Engineer: The target is a KTSC domain-containing protein from Sutterella, and the face we want is awkward. It is crowded with acids, with a few arginines and lysines among them and small greasy patches between. A binder has to answer the negative charge without stranding charges of its own. These are the sequences.
Target: MKRIPIHRGGITSAGYDRTRRWLDVEFDTKRVLRAENVGSEIADRFLHSSAPHEYWKEEIEDVYTVREISAKESDEEKPAAKKSIDDLKRLFGDL
Starting antibody Fv, heavy and light: VH: EVQLVESGGGLVQPGGSLRLSCAASGFTFSDHAMHWVRQAPGKGLEWVSAITRRSLNTYYADSVKGRFTISRDNSKNTLYLQMNSLRAEDTAVYYCARKLEVGITSSIAFAVWGQGTLVTVSS VL: DIQMTQSPSSLSASVGDRVTITCQASQDISTWLNWYQQKPGKAPKLLIYDTSKLQTGVPSRFSGSGSGTDFTFTISSLQPEDIATYYCQQGDMRPFTFGQGTKVEIK

A model of the two together, with the target as the first chain:
């Protein structure tokens, strides 16, 4: 996904992938965090916040799954993976 | 130490209303999102609702959306659940819960629970 | 919604036995699975978070493993105080769903 510059509150950049529902935030420490299953309304509020780091802490990280990703991982775009019954059948067989 | 105490449960007729409270102590309440989780008698657990630290966002299970309202008063260290248009299937022990706080990478796990309060919806 | 299916629904074992409970998610939840213990009349207690990480104060006889859709919870040597119902729960996306529970009894 493409990140836009933020340069505020210790955040260097952030981006949103609407198809995958990923909100990625790059901090000044070079750490990139991904909040998963984020709706576009919440992502837009974050991206337009005057205090984005406080919004992240107060409105996102407590109610969404957050994981750290590598800078390379965040720069490599893939189609959103669809979780489906067919994927589960491949893992568990035909049940 | 860290403690959550629910109250306000009781017997109510279908279509009635109740307001549950959850009093928090031993931690900075305003630094945490809060959740309600319920358990019907003899059944498993069902997540009901969540509210963010400053109440800017609220979330609901489809089964209660439009009937239940989660709220909080950070000055009183108290979480609330207003339950309207109650149905028999809302009969459960209601727990307030706080997410586990470990590092910056985590899923949603519930590390702190109250003792629960019983809501019985029966005619 | 993500359905969580536990197996078995109940089991009996002797003190000292190894106990294994499985949990299957209806879709890929990565490693975002948690395990709880609940004794009658009590609130659930978090034992293991994010598949394999032991909550503070939880005895080391409890462990978890898995990824994707298949997860396993193990008690390496069952103790009398481990009589309880055990629940898995996915913490990946709302609604944060639980398995139906596994009741563990001493034989």
């Amino acid at each position: 996904m493409k990140r836009i510059p933020i340069h505020r509150g210790g955040i260097t950049s952030a981006g949103y992938d609407r198809t995958r529902r990923w909100l990625d935030v790059e901090f000044d420490t070079k750490r990139v965090l991904r909040a998963e299953n984020v709706g576009s309304e919440i992502a837009d509020r974050f991206l337009h916040s005057s205090a984005p780091h406080e919004y992240w802490k107060e409105e996102i990280e407590d109610v969404y799954t957050v994981r750290e990703i590598s800078a390379k991982e965040s720069d490599e775009e893939k189609p959103a993976a669809k979780k489906s019954i067919d994927d589960l059948k491949r893992l568990f067989g035909d049940l | 130490e860290v403690q959550l105490v629910e109250s306000g449960g009781g017997l109510v007729q279908p279509g009635g209303s109740l307001r549950l409270s959850c009093a928090a102590s031993g931690f900075t309440f305003s630094d945490h999102a809060m959740h309600w989780v319920r358990q019907a008698p003899g059944k498993g657990l069902e997540w009901v609702s969540a509210i963010t630290r400053r109440s800017l966002n609220t979330y609901y299970a489809d089964s209660v959306k439009g009937r239940f309202t989660i709220s909080r008063d950070n000055s009183k260290n108290t979480l609330y659940l207003q339950m309207n248009s109650l149905r028999a299937e809302d009969t459960a022990v209601y727990y307030c819960a706080r997410k586990l706080e470990v590092g910056i990478t985590s899923s949603i796990a519930f590390a702190v629970w109250g003792q629960g309060t019983l809501v019985t919806v029966s005619s | 919604d993500i359905q969580m299916t536990q197996s078995p629904s109940s089991l009996s074992a002797s003190v000292g036995d190894r106990v294994t409970i499985t949990c299957q998610a209806s879709q890929d939840i990565s490693t975002w699975l948690n395990w709880y213990q609940q004794k009658p009349g009590k609130a659930p207690k978090l034992l293991i978070y994010d598949t394999s990480k032991l909550q503070t104060g939880v005895p080391s006889r409890f462990s978890g493993s898995g990824s994707g859709t298949d997860f396993t919870f193990t008690i390496s040597s069952l103790q009398p105080e481990d009589i309880a119902t055990y629940y898995c729960q996915q913490g990946d996306m709302r609604p944060f769903t639980f398995g139906q529970g596994t009741k563990v009894e001493i034989k």
What holds it there at the outset?

Analyst: Structures and binding changes alike come from a structure prediction model; nothing has been measured in the lab. Numbering simply runs along each chain. In the starting model, heavy CDR-H2 meets the target's acidic helix: heavy Thr52 and Asn57 hydrogen-bond to target Glu59, while heavy Arg53 and Arg54 form salt bridges with target Glu61, Asp62 and Glu58. Heavy CDR-H3 lies along the target strands near Leu33, Val66 and Arg67. The light chain covers target Glu36, Asn37, Tyr64 and Thr65, with light Asp92 uncomfortably close to Glu36, another acid.

Engineer: Does the heavy Arg53→Gln/Thr105→Asp mutant show enhanced affinity over the template?

Analyst: No, predicted affinity is strongly diminished, so the template stays. Heavy Arg53 pairs with target Glu61 and Asp62, and heavy Thr105 packs on target Arg67 and hydrogen-bonds to the backbone of Glu68. The mutant gives no reliable pose, so its new contacts can't be read. A likely factor is that glutamine has no charge to offer the two acids.

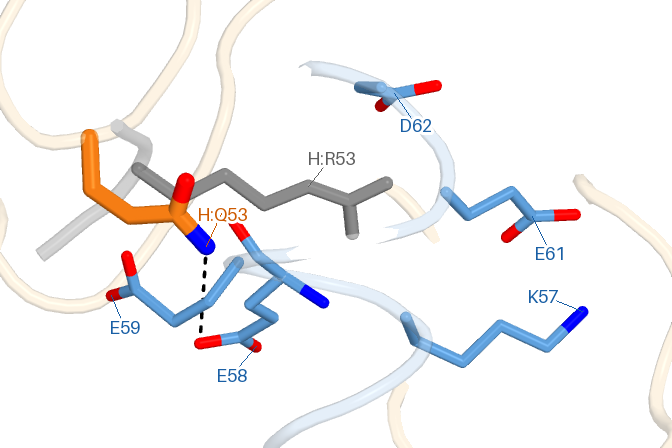
Heavy Arg53→Gln with target Lys57, Glu58, Glu59, Glu61 and Asp62; old side chain gray, new one orange, target residues blue. These views use one predicted model apiece and draw its polar contacts as dashes; the description keeps to bonds found in a majority of the models.

Engineer: In which direction does light Trp32→Arg/Arg94→Met push binding?

Analyst: Upward, by prediction, and both substitutions enter the template. In CDR-L1, light Trp32 packs on target Thr65 and Arg67; Arg32 keeps Thr65 and gains a salt bridge with Glu36, though it sits near Arg67, a like charge. In CDR-L3, light Arg94 loses its hydrogen bonds to Tyr64 and the Val63 backbone, but Met94 still packs on Tyr64. The new charge pairing with Glu36 may help; the two effects can't be separated.

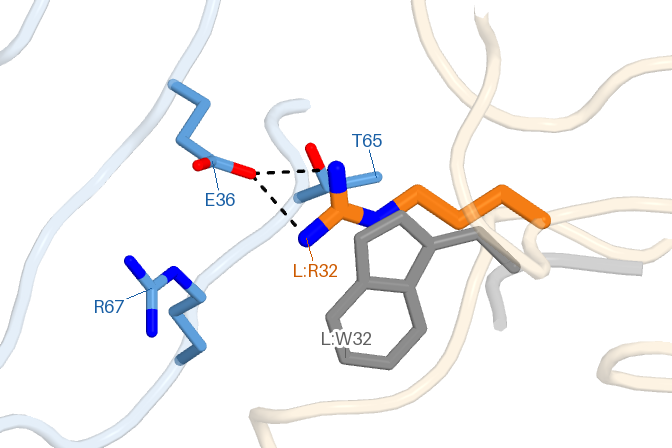
Light Trp32→Arg with target Glu36, Thr65 and Arg67.

Engineer: True or false: heavy Thr105→Pro/Ile108→Gln would boost the binder's affinity for the target.

Analyst: True, predicted affinity goes up, and the pair is carried forward. Both residues are in CDR-H3. Pro105 keeps the packing on target Arg67. Gln108 still packs on target Val63, as Ile108 does, and adds a hydrogen bond to the backbone of Asp62. That polar reach plausibly contributes. Nearby, heavy Ser106 regains a backbone-to-backbone bond with target Val66.

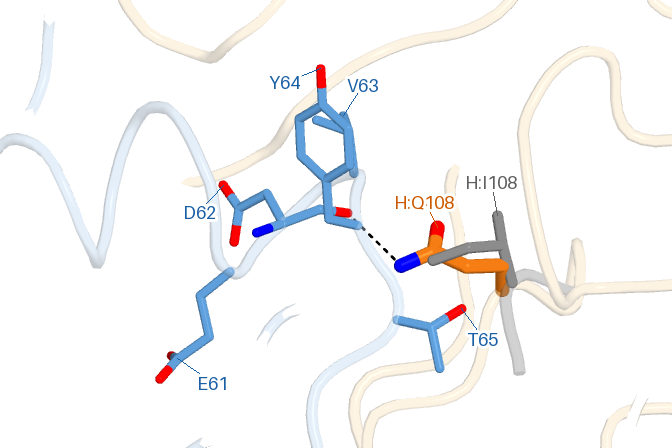
Heavy Ile108→Gln with target Glu61, Asp62, Val63, Tyr64 and Thr65.

Engineer: Does heavy Thr52→Glu/light Arg32→Ala impair binding to the target?

Analyst: Yes, binding is badly impaired in the model, and the template is unchanged. Heavy Thr52 hydrogen-bonds to target Glu59 and packs on it and on Val63; light Arg32 holds the salt bridge with Glu36. No trustworthy pose emerges for the mutant. Glutamate would bring negative charge towards an acidic helix, while alanine removes a positive one, so charge probably matters here.

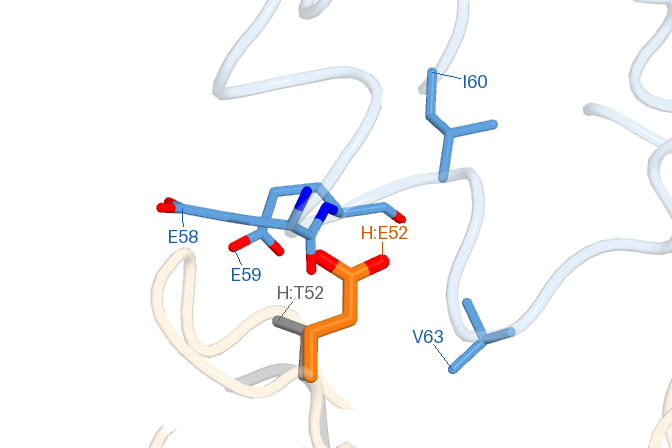
Heavy Thr52→Glu, laid onto the earlier design's pose, with target Glu58, Glu59, Ile60 and Val63.

Engineer: Does light Arg32→Trp/Asp92→Tyr weaken the interaction between binder and target?

Analyst: No, the predicted interaction tightens, and this mutant becomes the template. Trp32 returns, giving up the salt bridge with target Glu36 but still packing on Thr65. Light Asp92 sits close to Glu36 with the same charge; Tyr92 instead hydrogen-bonds to Glu36 and packs on it and on Asn37. Relief of that repulsion is a reasonable explanation, though the pair is tested only together.

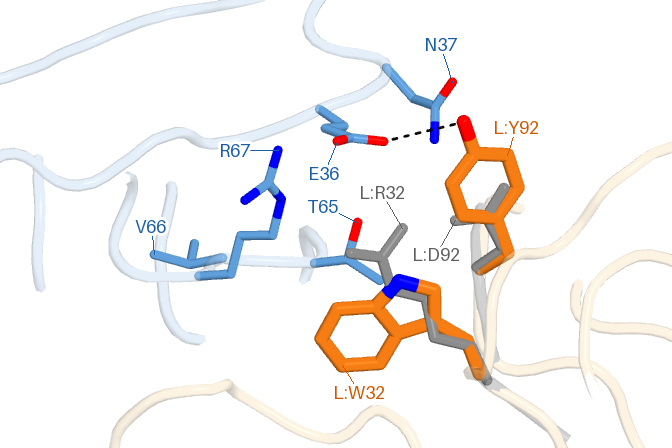
Light Arg32→Trp and Asp92→Tyr with target Glu36, Asn37, Thr65, Val66 and Arg67.

Engineer: Is heavy Ser106→Asp/light Phe96→Thr deleterious to binding of the target?

Analyst: Yes, strongly deleterious by prediction, so neither substitution is kept. Heavy Ser106 packs on target Val66 and shares a backbone-to-backbone bond with it; light Phe96 only grazes Val63. The mutant's pose is too uncertain to read. A charged aspartate is probably a poorer neighbour for valine than a small serine.

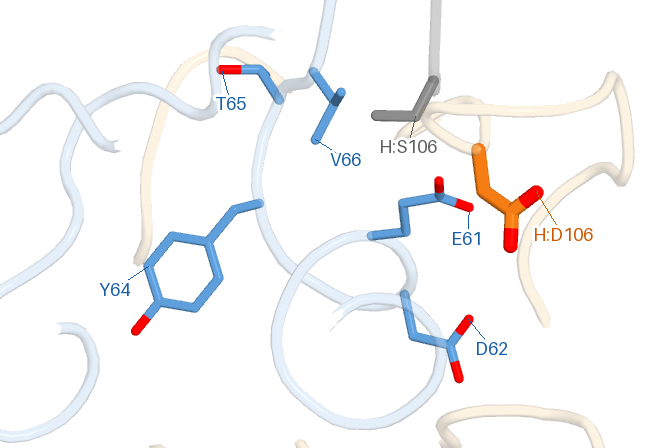
Heavy Ser106→Asp, laid onto the earlier design's pose, with target Glu61, Asp62, Tyr64, Thr65 and Val66.

Engineer: Does the heavy Ile104→Val/Pro105→Thr mutant show enhanced affinity over the template?

Analyst: No, predicted affinity is diminished, and the template holds. Heavy Ile104 packs on target Leu33, Glu61, Val66 and Arg67, whereas Val104 packs only on Arg31. Thr105 has just marginal contact with Val66 and Arg67, where Pro105 packs on Arg67. The smaller valine may simply cover less of the patch. New contacts from heavy Arg53 and light Trp32 don't make up for it.

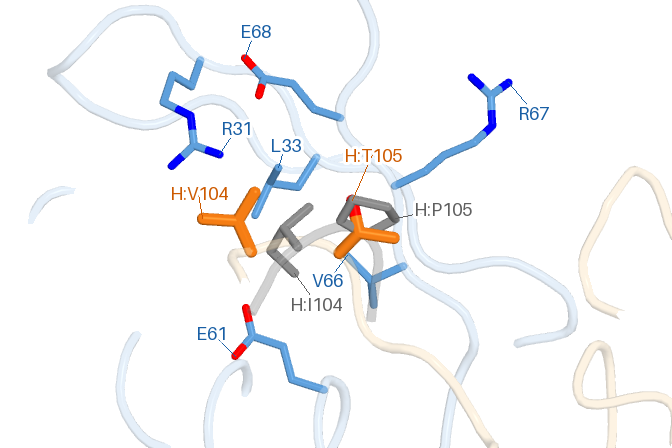
Heavy Ile104→Val and Pro105→Thr with target Arg31, Leu33, Glu61, Val66, Arg67 and Glu68.

Engineer: In which direction does heavy Lys99→Tyr/Ile104→Val push binding?

Analyst: Sharply downward in the prediction; the template stays. Heavy Lys99 packs on target Asp62, but Tyr99 hardly meets it, and Val104 finds no steady partner. Heavy Thr52 also shifts, trading Glu59 and Val63 for Glu58 and Asp62. Losing a positive charge beside Asp62 may add to the loss of greasy contact.

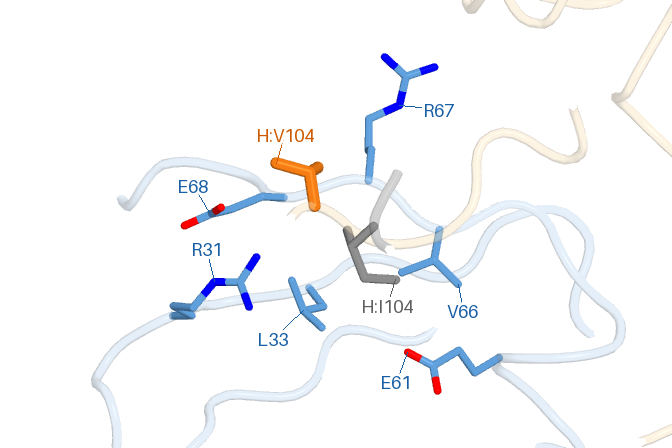
Heavy Ile104→Val with target Arg31, Leu33, Glu61, Val66, Arg67 and Glu68.

Engineer: True or false: heavy Thr52→Leu/Gln108→Val would boost the binder's affinity for the target.

Analyst: False; predicted affinity drops steeply, and both substitutions are dropped. Leu52 still packs on target Glu59 and Val63, and Val108 on Val63. What disappears is polar: Thr52's hydrogen bond to Glu59, and Gln108's to the backbones of Asp62 and Tyr64. Greasy side chains can't replace those bonds, which likely explains much of the fall.

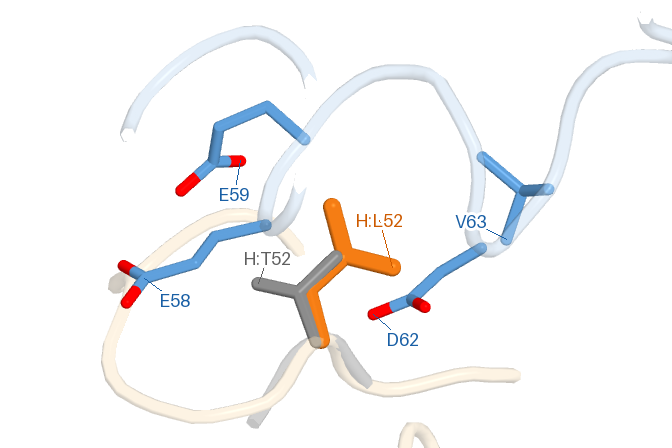
Heavy Thr52→Leu, with the old binder laid onto the new pose, and target Glu58, Glu59, Asp62 and Val63.

Engineer: Does heavy Asn57→Tyr/light Tyr92→Lys impair binding to the target?

Analyst: Yes, the model shows binding heavily impaired, so the template remains. Heavy Asn57 hydrogen-bonds to target Arg45 and Glu59; Tyr57 bonds to Tyr55 instead and only packs on Glu59. Light Lys92 loses every contact with Glu36 and Asn37, keeping a backbone bond to Thr65. Lysine's charge looks suited to Glu36, yet no pairing appears. The lost polar contacts are the likelier cause.

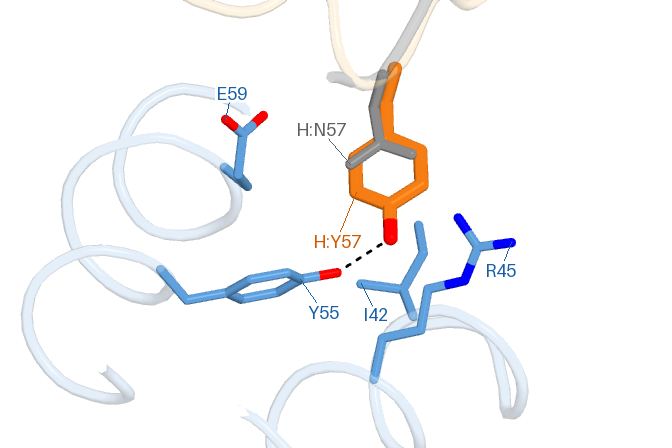
Heavy Asn57→Tyr with target Ile42, Arg45, Tyr55 and Glu59.

Engineer: Does heavy Arg53→Asn/light Met94→Val weaken the interaction between binder and target?

Analyst: Yes, it greatly weakens the predicted interaction, and the template is untouched. Asn53 hydrogen-bonds to target Glu58 but loses Arg53's salt bridge with Asp62. Heavy Lys99 now pairs with Asp62, evidently without compensating. Val94 loses Met94's packing on Tyr64, perhaps because it is shorter.

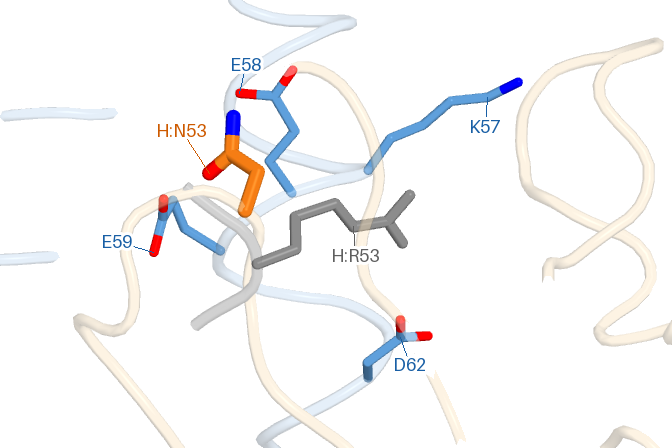
Heavy Arg53→Asn with target Lys57, Glu58, Glu59 and Asp62.

Engineer: Is heavy Asp31→Arg/Thr52→Arg deleterious to binding of the target?

Analyst: Yes, markedly deleterious as modelled, so the template stands. Arg31 gains a salt bridge with target Glu58, and Arg52 hydrogen-bonds to the backbones of Glu61 and Tyr64. But Thr52's contacts with Glu59 and Val63 are gone, and the whole binder sits differently. Arginine is much larger than threonine, which may force the shift; added positive charge is not enough.

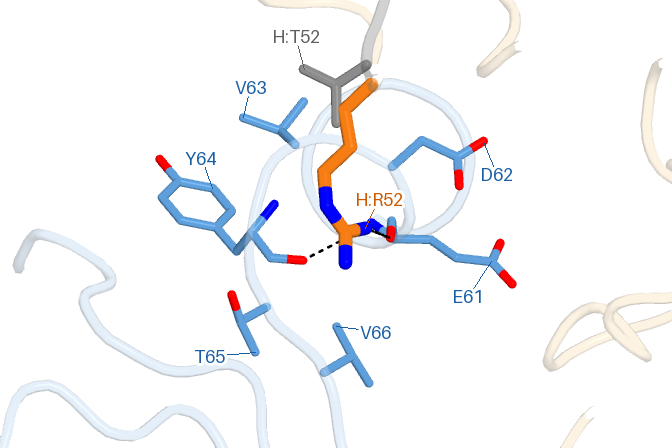
Heavy Thr52→Arg, with the old binder laid onto the new pose, and target Glu61, Asp62, Val63, Tyr64, Thr65 and Val66.

Engineer: Does the heavy Arg53→Ile/Arg54→Thr mutant show enhanced affinity over the template?

Analyst: No, predicted affinity is far lower, and both arginines stay. Ile53 packs on target Glu58 and bonds to it backbone to backbone, while Thr54 packs on Glu58 and hydrogen-bonds to Glu59. The salt bridges to Asp62 and Glu58 are both lost. Removing two positive charges from an acidic surface is the plausible reason.

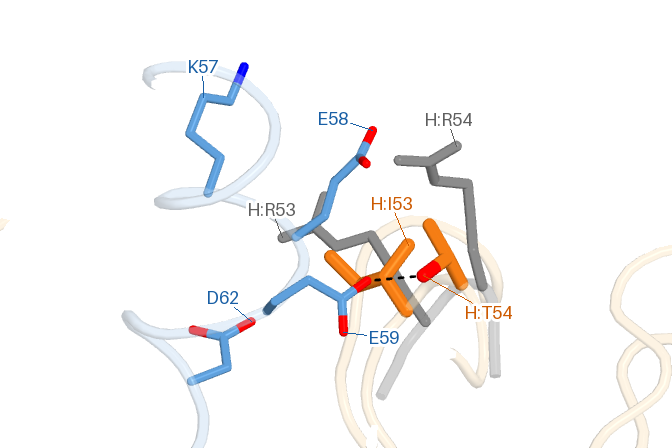
Heavy Arg53→Ile and Arg54→Thr with target Lys57, Glu58, Glu59 and Asp62.

Engineer: In which direction does heavy Asn57→His/Ile104→Asp push binding?

Analyst: Steeply downward, by prediction, leaving the template as it is. His57 keeps target Glu59 but loses Ile42 and Arg45. Asp104 has no steady contact where Ile104 packs on Leu33, Glu61, Val66 and Arg67. A charged side chain probably suits that greasy patch badly, with Glu61 beside it.

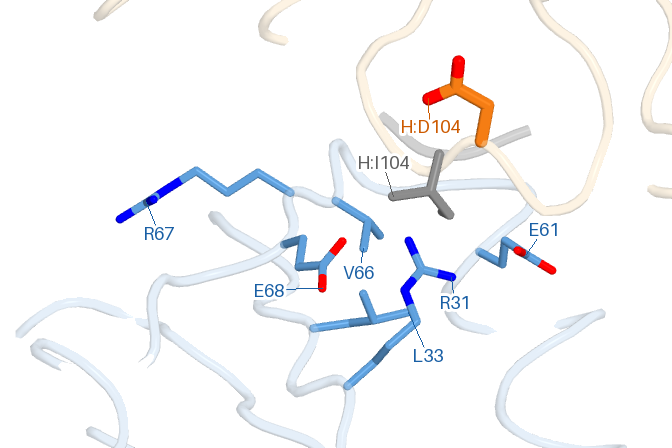
Heavy Ile104→Asp with target Arg31, Leu33, Glu61, Val66, Arg67 and Glu68.

Engineer: True or false: heavy Thr52→Glu/Leu56→Tyr would boost the binder's affinity for the target.

Analyst: False; predicted affinity falls a long way, and the template is kept. Glu52 still packs on target Glu59 and Val63, but the hydrogen bond to Glu59 gives way to two like charges side by side, a likely source of the loss. Tyr56 packs on Glu59 just as Leu56 does.

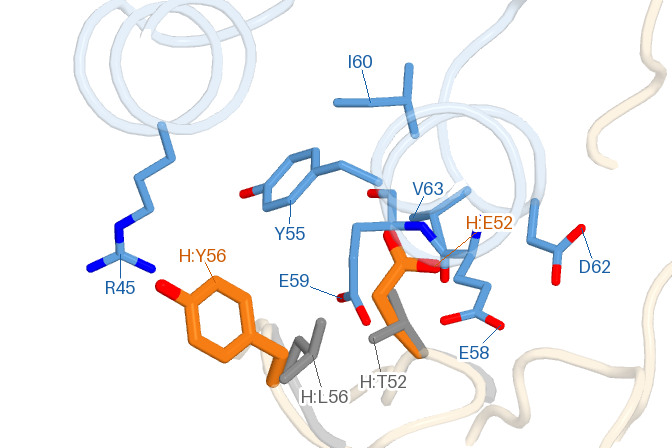
Heavy Thr52→Glu and Leu56→Tyr, with the old binder laid onto the new pose, and target Arg45, Tyr55, Glu58, Glu59, Ile60, Asp62 and Val63.

Engineer: Does heavy Gln108→Ile/light Met94→Lys impair binding to the target?

Analyst: Yes, binding is severely impaired in the prediction, and the template doesn't change. Ile108 packs on target Val63 and Tyr64 but loses Gln108's hydrogen bonds to the backbones of Asp62 and Tyr64. Lys94 swaps packing on Tyr64 for contacts with Val63. Heavy Ile104 also loses Leu33, Glu61 and Val66. The missing polar bonds at 108 may be part of it.

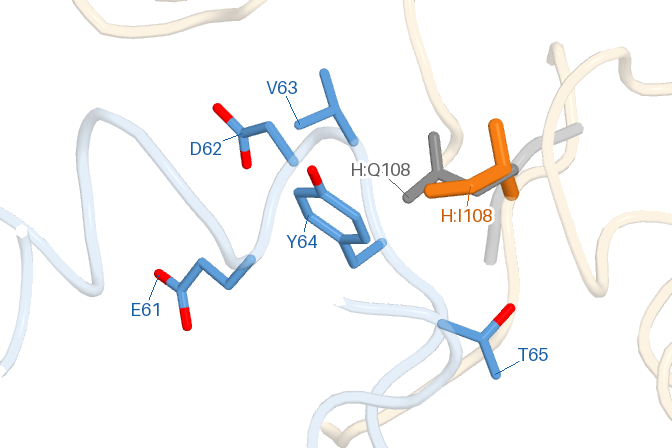
Heavy Gln108→Ile with target Glu61, Asp62, Val63, Tyr64 and Thr65.

Engineer: Does heavy Thr52→Arg/light Tyr92→Phe weaken the interaction between binder and target?

Analyst: Yes, the predicted interaction is much weaker, so the template survives. Arg52 reaches the backbones of target Glu61 and Asp62 but abandons Glu59 and Val63. Phe92, lacking tyrosine's hydroxyl, can't make the side-chain hydrogen bond to Glu36, and it merely brushes Glu68. The binder again settles in a different pose, so the contacts can't assign blame.

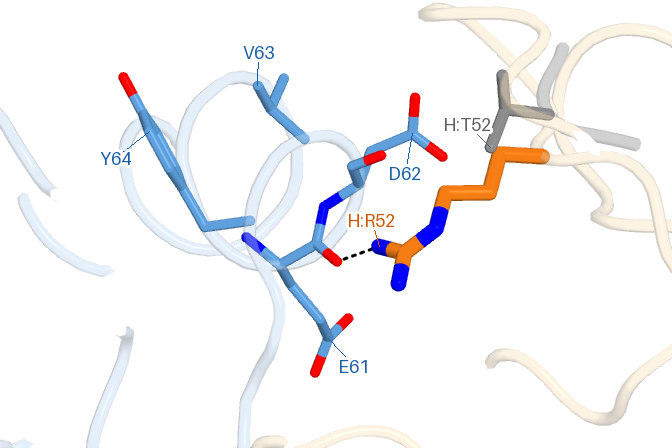
Heavy Thr52→Arg, with the old binder laid onto the new pose, and target Glu61, Asp62, Val63 and Tyr64.

Engineer: Which design stands at the end, and what does this target want?

Analyst: The best is the mutant that brought in light Trp32 and Tyr92. Against the start it carries heavy Thr105→Pro and Ile108→Gln with light Asp92→Tyr and Arg94→Met, and its predicted affinity is far higher.
Final design, heavy and light: VH: EVQLVESGGGLVQPGGSLRLSCAASGFTFSDHAMHWVRQAPGKGLEWVSAITRRSLNTYYADSVKGRFTISRDNSKNTLYLQMNSLRAEDTAVYYCARKLEVGIPSSQAFAVWGQGTLVTVSS VL: DIQMTQSPSSLSASVGDRVTITCQASQDISTWLNWYQQKPGKAPKLLIYDTSKLQTGVPSRFSGSGSGTDFTFTISSLQPEDIATYYCQQGYMMPFTFGQGTKVEIK

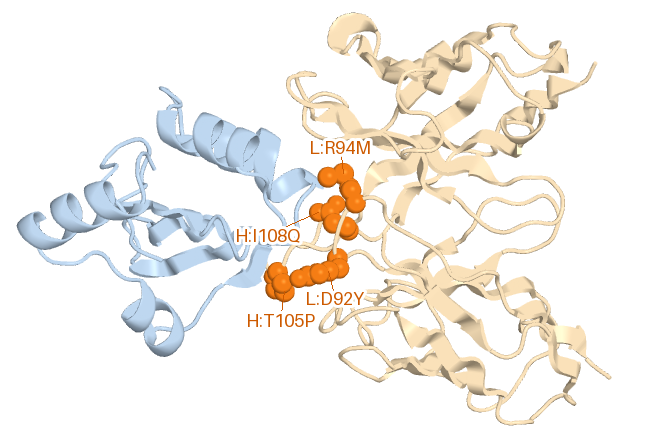
The whole final complex, target pale blue and binder pale orange, with side chains that differ from the start as orange spheres.

Analyst: Every mutant changes two residues, so these lessons are what the predictions favor, not proof for any single position. Facing the acidic helix, they favor arginine at heavy 53 and 54, and a small, neutral, hydrogen-bonding threonine at heavy 52; glutamate, leucine and arginine there all come with large losses. Heavy 57 suits asparagine, which reaches both target Arg45 and Glu59, better than tyrosine or histidine.

In CDR-H3, heavy 104 wants a full-sized greasy side chain such as isoleucine, and heavy 105 seems to prefer proline. Heavy 108 wants glutamine, which can pack on target Val63 and still bond to the backbone nearby; isoleucine and valine only pack.

On the light chain, tyrosine at 92 answers target Glu36 better than aspartate, lysine or phenylalanine, and methionine at 94 packs on target Tyr64. Light 32 stays open, since arginine and tryptophan each appear in an improved pair.

Avoid acids facing the target's acids, greasy swaps that give up hydrogen bonds, and the assumption that any extra positive charge helps: arginine at heavy 52 comes with a displaced binder both times.